# Fitting a nanobody to a halobacterial output domain

This site on the Halobacterial output domain-containing protein, from Halobacteria, poses a mixed chemical problem. Its helices and strands present nonpolar side chains that need covering, alongside polar backbone groups that need hydrogen-bond partners once water is displaced. All structures and outcomes here are computed, with binding judged by scoring predicted complexes rather than by measurement.

Target sequence: METEPTTDRLTLHESTSTHQADPDTPPSEAVIDAIAADSSFDALELADEFGPLYDVIDPSALDSLFQSTAGADRCVGSVTFEYAGYRVGVDQTGRVELATLE

Starting nanobody: QVQLVESGGGMVQPGGSLRLSCAASGFSVYDYNMSWVRRAPGKGPEWVSTIFGGRNIKSYAESVEGRFTISRDNAKNTLYLQMNSLKPEDTALYYCAKGDDGSFQLEPSYWGQGTQVTVSS

In silico complex, binder last:
């Protein structure tokens, strides 16, 4: 995906979409599900076309960051990265925000 | 033996900046998830930021997003936290924490001694 810099200013204003995963869905699965729902790819096609998610971010670390533990405040915040042509944001509630890069 | 030594804390006015450092030994900071955690007086630990092992992916607590930046220098084996636009509620003892491969844990055995940040209004 190569684009010319001057016209690419408009791609920096890509539309965003928001997806909400079920409470029991790990963040790593929530990301894949959101991208599949927002794109023309299903989960297997995403991995074939862009490589598995773990090439970008460790899914076990992502999933454990927001885990609640007894007696401790859970992490409240977000992780942002790029995968499959999207800027991805995922938070502690399973909300996934996607912005297309092209 | 894993060791983490935090430094760079101090007293600052609201709106000021500080840069915290965490010198690590016994492991490479690039290979592990590295976090900043803070503890305000009378409160439990609060996660601040993580940089993921083997990648340059960064995450931030909602309370610091846009104001703090985590980074590392692999040649110096040092983790940093650049803190800008500091507020009184940022007053805390700041710890650097090492995570396990493939998991994230906020346990004291993987923390340094901490460096104090005080933002007085």
């Amino acid at each position: 995906m190569e684009t010319e810099p001057t016209t690419d200013r408009l791609t920096l204003h890509e539309s965003t979409s928001t997806h909400q995963a079920d409470p029991d869905t790990p963040p790593s699965e929530a990301v894949i599900d959101a991208i599949a729902a927002d794109s023309s790819f299903d989960a297997l096609e995403l991995a074939d076309e862009f490589g598995p998610l773990y090439d970008v971010i460790d899914p076990s670390a992502l999933d454990s960051l927001f885990q609640s533990t007894a007696g401790a405040d859970r992490c409240v915040g977000s992780v942002t990265f790029e995968y499959a042509g999207y800027r991805v944001g995922v938070d502690q509630t399973g909300r996934v925000e996607l912005a297309t890069l092209e | 033996q894993v060791q983490l030594v935090e430094s760079g804390g101090g007293m600052v006015q609201p709106g000021g900046s500080l840069r915290l450092s965490c010198a690590a030994s016994g492991f490479s900071v690039y290979d592990y998830n590295m976090s900043w955690v803070r503890r305000a007086p009378g409160k439990g630990p609060e996660w601040v930021s993580t940089i993921f092992g083997g990648r340059n992916i960064k995450s931030y607590a909602e309370s610091v997003e846009g104001r703090f930046t985590i980074s590392r220098d692999n040649a110096k084996n040092t983790l940093y936290l650049q803190m800008n636009s500091l507020k009184p509620e940022d007053t805390a003892l700041y710890y650097c924490a090492k995570g396990d491969d493939g998991s994230f844990q906020l346990e004291p055995s993987y923390w340094g001694q901490g460096t104090q940040v005080t933002v007085s209004s």

Numbering is sequential along each chain rather than by an antibody scheme, and every change is in the binder.

At the start, binder Phe52, Arg55, Ile57 and Ser59 in CDR2 cover a patch formed by target Val56, Ile57, Ala61, Val79 and Phe81. Framework Trp47 and CDR3 Phe104 lie against target Leu65 and Cys75, while binder Tyr60 and Glu62 pair their backbones with target Ser78 and Val76.

## Candidate 1

I57V, K58M and S109A give a design that is superior to the start by the score. Binder Val57 keeps the contact with target Phe81 but gives up the isoleucine's contacts with target Val56 and Ile57. Binder Met58 only brushes the target strand, as lysine did, and position 109 makes no lasting contact. Binder Glu62 gains packing against target Val76, but the contacts do not clearly explain the improvement. This becomes the running best.

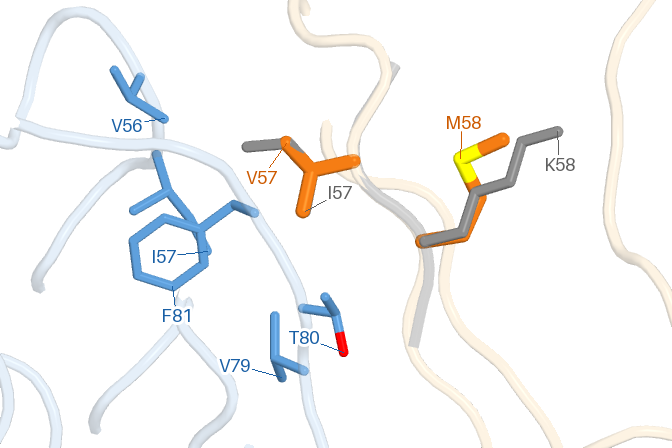
I57V and K58M beside target Val56, Ile57, Val79, Thr80 and Phe81, with old side chains gray, new ones orange and target residues blue. Here and below, any dashes link polar atoms that lie close in one sampled model; a bond that most other predictions lack is treated as absent in the text.

## Candidate 2

With N33S, S103G and L106T, the modelled interaction gets much weaker. Binder positions 33 and 103 remain peripheral, and Thr106 loses the leucine's faint contact with target Cys75. The pose shifts, breaking the backbone bonds from binder Tyr60 to target Ser78 and from binder Gly102 to target Ala61, which may be the larger cost.

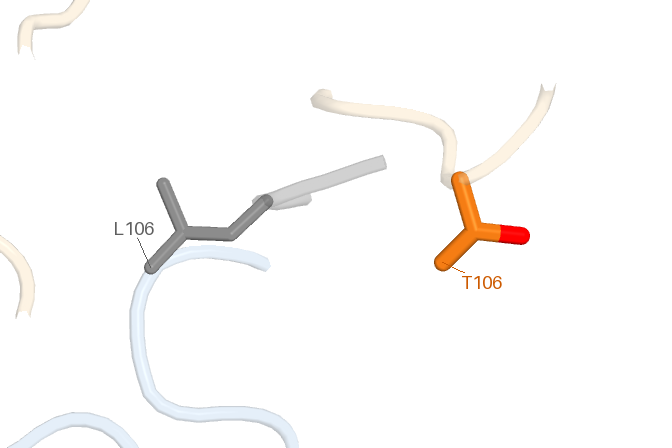
L106T, with the old binder laid onto the new pose and no target residue near enough to draw.

## Candidate 3

N33S with G102P is computed to be strongly unfavorable, and no reliable binding arrangement emerges. In the running best, binder Asn33 only grazes target Ala61, whereas binder Gly102 hydrogen-bonds to its backbone. Proline lacks an amide hydrogen and restricts the chain, so it could disrupt that geometry, though its effect cannot be separated from that of N33S.

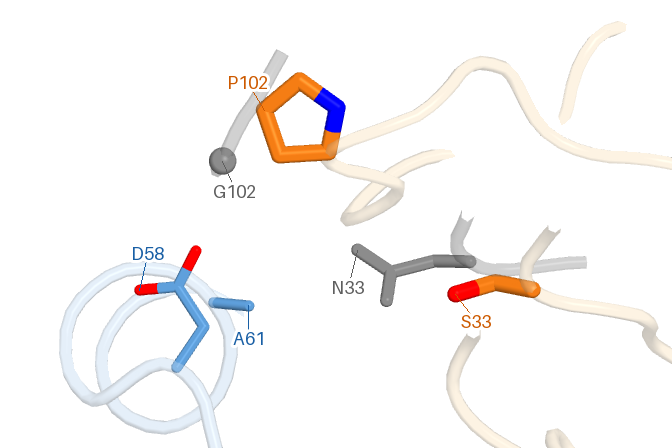
G102P and N33S near target Asp58 and Ala61.

## Candidate 4

F52N, S59G and L106Q are expected to reduce affinity greatly. The binder can no longer be placed with confidence. Its Phe52 normally covers target Ile57, Ala61 and Val79, with its Ser59 also against that valine and its Leu106 at the margin. A small polar amide and a glycine probably make a poor cover for this nonpolar patch.

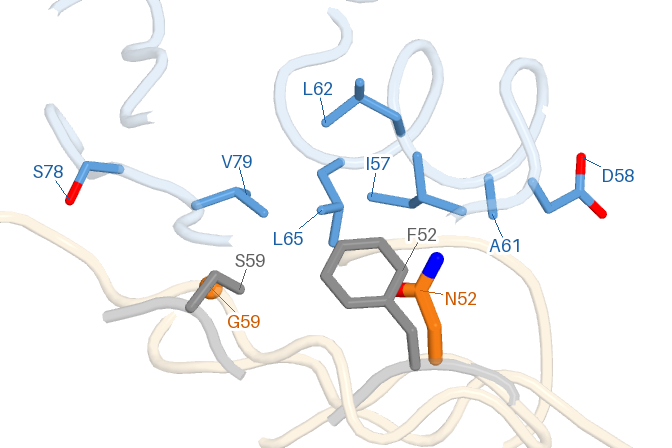
F52N and S59G among target Ile57, Ala61, Leu65 and Val79.

## Candidate 5

The combination of R55I and F104G is far inferior by the score, and its docking is uncertain. Isoleucine cannot reproduce the hydrogen bonds from binder Arg55 to the backbone of target Tyr54 and Val56. Glycine removes the ring that rests on target Ser64 and Leu65. Either loss could contribute.

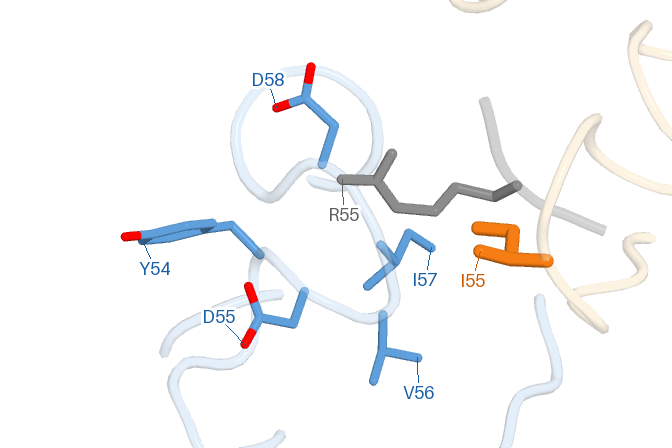
R55I beside the target stretch from Tyr54 to Asp58.

## Candidate 6

S103G and F104L weaken the modelled interaction. Binder position 103 skims target Ser64 with either residue. Binder Leu104 only brushes target Leu65 and Cys75, losing the phenylalanine's packing and its backbone hydrogen bond to target Ser64. Hydrophobicity alone may be insufficient here without the breadth of an aromatic ring.

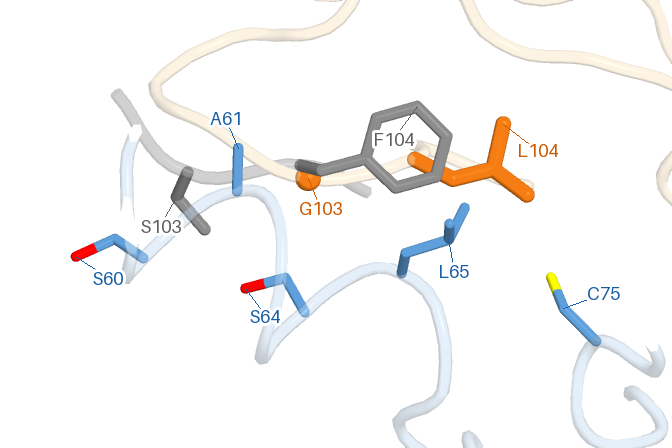
F104L and S103G near target Ala61, Ser64, Leu65 and Cys75.

## Candidate 7

G102K with S103T is computed to be unfavorable. Binder Lys102 loses the glycine's backbone bond to target Ala61 and, like its neighbor Thr103, makes only glancing contact with target Ser64. Packing also disappears between binder Phe104 and target Ser64, and between binder Glu62 and target Val76. The added bulk may unseat CDR3 from the helix.

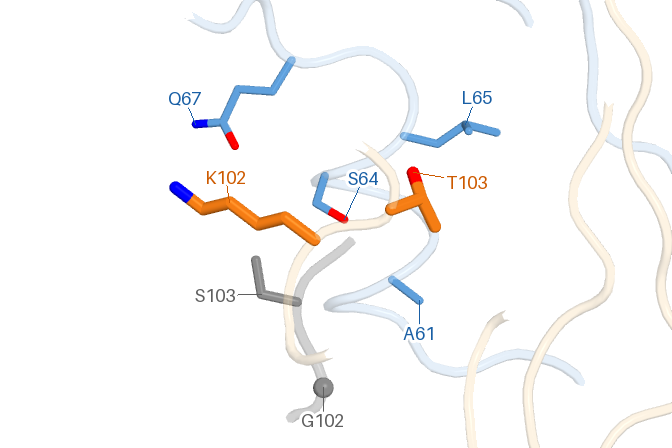
G102K and S103T near target Ala61, Ser64, Leu65 and Gln67, with the old binder laid onto the new pose.

## Candidate 8

After T50W, M58V and Q105T, the modelled interaction is much weaker, with no dependable pose. None of the replaced residues makes substantial contact. Binder Thr50 does sit just within reach of target Leu65, so a large indole there might crowd the interface, but the three changes are not tested separately.

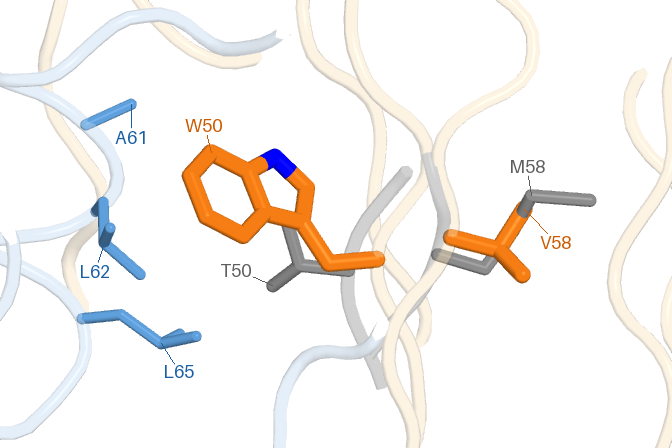
T50W and M58V with target Ala61, Leu62 and Leu65.

## Candidate 9

M58Y and L106Q are expected to reduce affinity. In a shifted pose, binder Tyr58 gains a backbone bond with target Thr80, and binder Val57 meets target Ile57. Meanwhile, CDR3 lets go: its Gly102 loses target Ala61, its Phe104 loses target Ser64, and its Gln106 has no stable partner. The gain along the strand apparently fails to repay the loss along the helix.

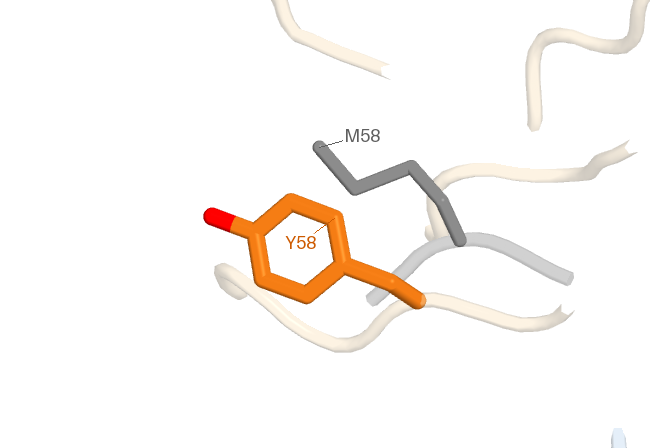
M58Y, with no target residue near enough to draw.

## Candidate 10

F52R, F104E and L106Q together prove far inferior by the score. No trustworthy complex is predicted. Both binder phenylalanines normally cover largely nonpolar surface, including target Ile57, Leu65 and Val79. Burying charges in their place would carry a steep desolvation cost, a plausible reason for the result.

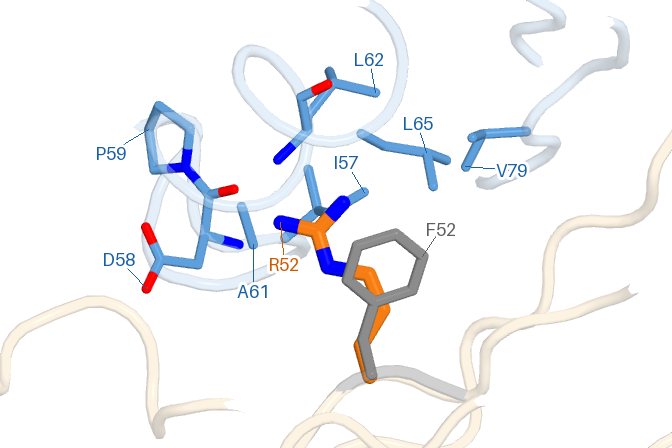
F52R near target Ile57, Ala61, Leu65 and Val79, with the variant laid onto the earlier design's pose.

## Candidate 11

With F104W and Q105N, the modelled interaction gets stronger. The pose shifts and two aromatics trade partners: binder Trp104 lies on target Ile57, Asp58 and Ala61, while binder Phe52 moves to target Leu65. Binder Trp47 turns from that leucine to target Val76, and binder Met58 gains a backbone bond with target Thr80.

Binder position 105 makes no lasting contact before or after, so the indole is the likelier cause, though it is not isolated. It may let the binder pair with the strand while keeping the nonpolar patch covered. Both changes enter the running best.

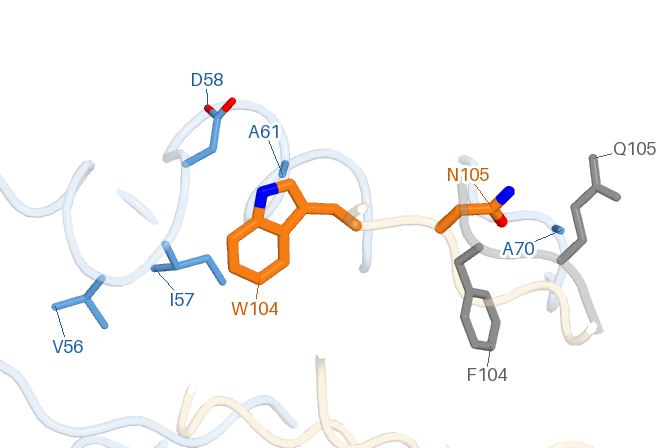
F104W and Q105N near target Val56, Ile57, Asp58 and Ala61, with the old binder laid onto the new pose.

## Candidate 12

N33S and M58E are computed to be unfavorable against the new running best. Binder position 33 stays out of contact, but Glu58 loses the backbone bond with target Thr80. Backbone bonds from binder Tyr60 and Glu62 to target Gly77 and Cys75 also go, as binder Trp47 and Phe52 return to their earlier partners. This suggests a slide back toward the previous pose.

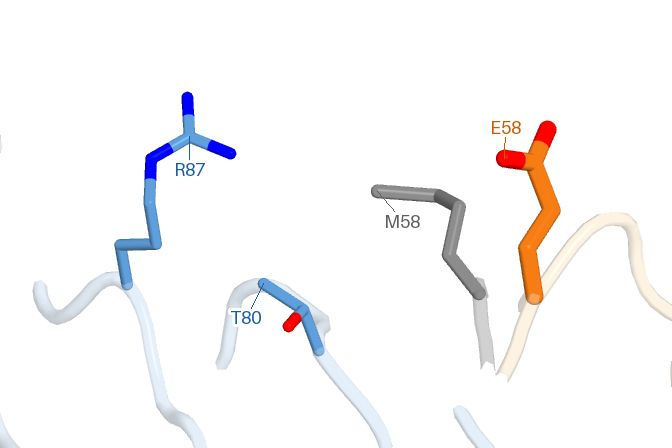
M58E beside target Thr80 and Arg87.

## Candidate 13

S59T with G102A is expected to enhance affinity. Binder Ser59 only skims target Ser78 and Val79 in this pose, whereas threonine packs against the valine, plausibly through its extra methyl group. Binder position 102 now has no persistent contact as either glycine or alanine, although an effect on loop shape remains possible. Both changes are carried into the running best.

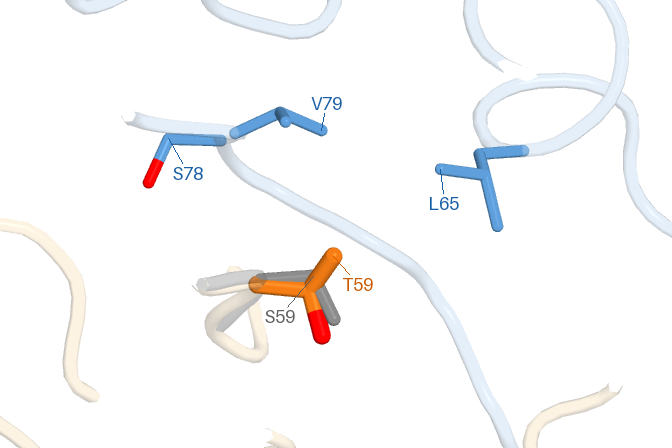
S59T beside target Leu65, Ser78 and Val79.

## Candidate 14

The candidate carrying M58E, T59S and W104F is inferior by the score. Binder Glu58 keeps the backbone bond with target Thr80, adds another hydrogen bond to it, and forms a salt bridge with target Arg87. However, binder Ser59 loosens from target Val79, and binder Phe104 lacks the tryptophan's contact with target Asp58. The new polar bonds seem not to compensate for the lost packing.

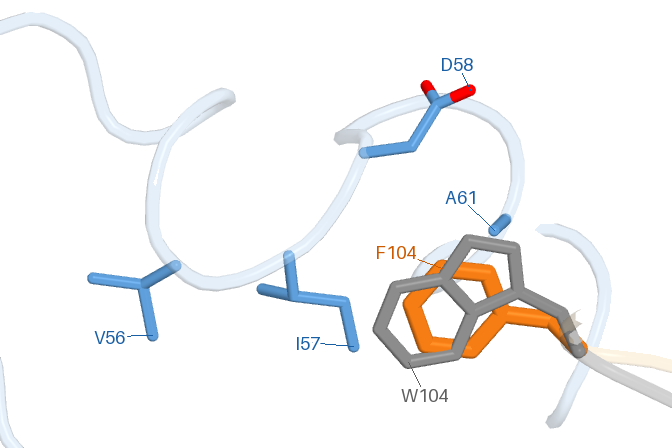
W104F beside target Val56, Ile57, Asp58 and Ala61.

## Candidate 15

M58N and T59Q make the modelled interaction much weaker. Binder Asn58 retains the backbone pairing and adds a hydrogen bond to target Thr80, but binder Gln59 leaves target Val79 for Val76. Despite some new framework contacts, binder Trp104 loses target Asp58 and binder Leu106 loses target Leu65. Glutamine may be too long for the space that threonine fills.

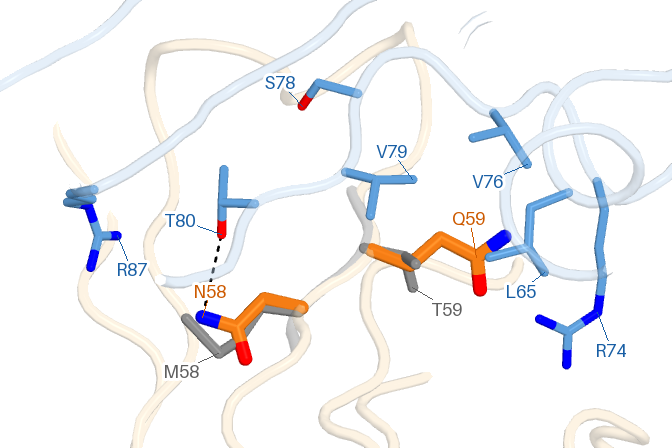
T59Q and M58N near target Val76, Ser78, Val79, Thr80 and Arg87.

## Candidate 16

R55S and V57L are computed to be strongly unfavorable. Binder Ser55 loses the arginine's light contact with target Val56, while binder Leu57 reaches target Val79 as well as target Ile57. Target Leu65 now meets binder Trp104 instead of Phe52. The larger leucine may disturb the aromatic packing, but these modest differences do not fully explain so large a drop.

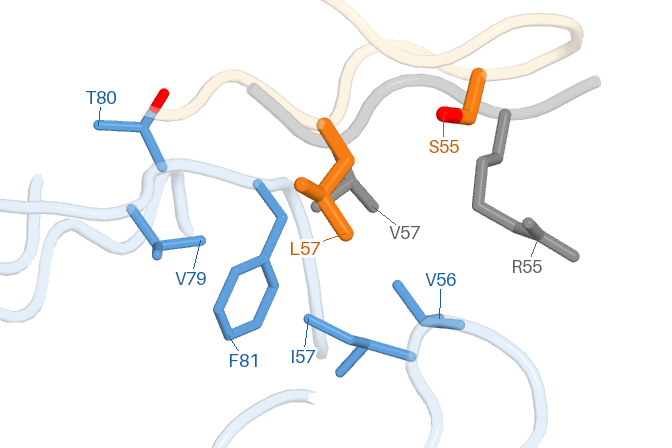
V57L and R55S near target Val56, Ile57, Val79 and Phe81.

## Candidate 17

N56F with V57L is expected to reduce affinity sharply. Binder Phe56 lies against target Phe81, Glu82 and Arg87, where asparagine made little contact, and binder Leu57 also reaches target Phe81. Yet binder Phe52 and Leu106 both lose target Leu65, and binder Trp104 exchanges target Asp58 for that leucine. Extra bulk in CDR2 again appears to rearrange the central packing.

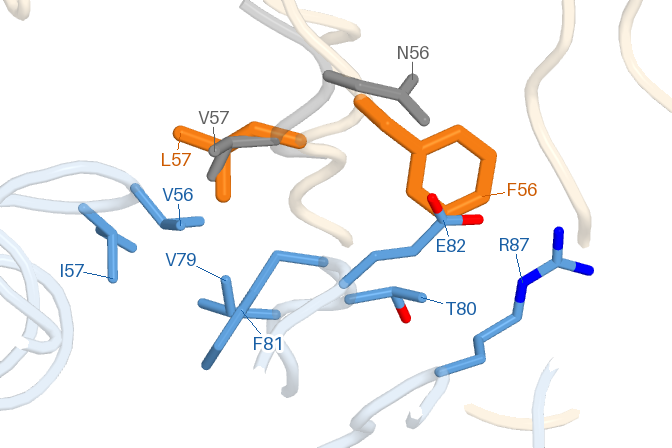
V57L and N56F near target Ile57, Phe81, Glu82 and Arg87.

## Candidate 18

Pairing R55S with M58V gives a design that is inferior by the score. Binder Val58 preserves the backbone bond with target Thr80 and adds packing there, while binder Ser55 no longer reaches target Val56. The arginine may matter more than its faint contact suggests, perhaps through attraction to this acidic target, but the valine could also be responsible.

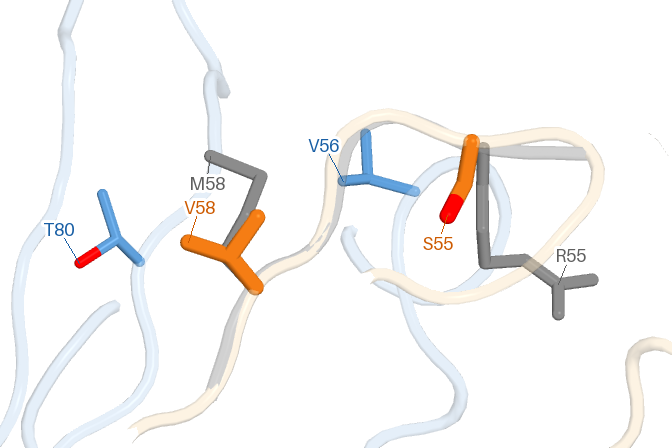
M58V and R55S with target Val56 and Thr80.

## Candidate 19

N56L and L106D leave the modelled interaction essentially unchanged. Binder Leu56 gains packing against target Glu82, and binder Met58 and Thr59 add contacts with target Thr80 and Val76. Binder Asp106 merely grazes target Arg74, where leucine rested on both that arginine and target Leu65, and binder Phe52, Glu62 and Trp104 also lose contacts. Gains and losses may cancel, and the running best stands.

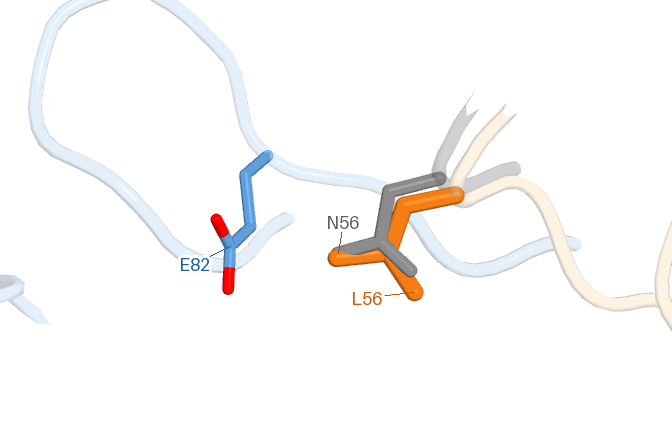
N56L beside target Glu82.

## What the predictions favor

The best design overall is candidate 13, which carries I57V, K58M, S59T, G102A, F104W, Q105N and S109A. It is far superior to the start by the score, and its interface is predicted with confidence.

Final sequence: QVQLVESGGGMVQPGGSLRLSCAASGFSVYDYNMSWVRRAPGKGPEWVSTIFGGRNVMTYAESVEGRFTISRDNAKNTLYLQMNSLKPEDTALYYCAKGDDASWNLEPAYWGQGTQVTVSS

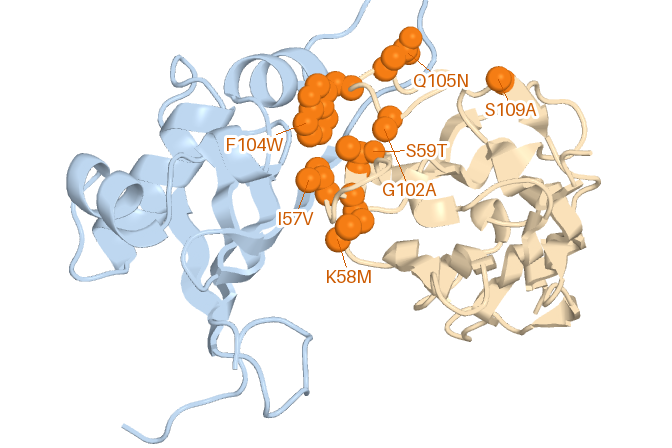
The whole final complex, with the target pale blue, the binder pale orange and side chains that differ from the start as orange spheres.

The predictions favor a binder that combines backbone pairing with aromatic cover. Binder Met58 pairs with target Thr80, binder Tyr60 with target Gly77 and Ser78, and binder Glu62 with target Cys75. Alongside them, binder Trp104 covers target Ile57, Asp58 and Ala61, binder Phe52 and Leu106 share target Leu65, and binder Trp47 rests on target Arg74 and Val76. Binder Glu107 adds a salt bridge to target Arg74, and binder Glu62 a hydrogen bond to target Gln92.

On the binder, the favored pattern is tryptophan at 104, phenylalanine at 52, compact branched residues at 57 and 59, methionine at 58 and arginine at 55. Positions 56 and 106 show some latitude when changed together. Because the changes come in groups, these individual preferences remain inferences.

The predictions argue against small or charged replacements for the binder's aromatics, proline or lysine at 102, and extra bulk at 50, 57 or 59. New contacts along the target strand appear worthwhile only when the backbone pairing and the neighboring nonpolar packing are preserved.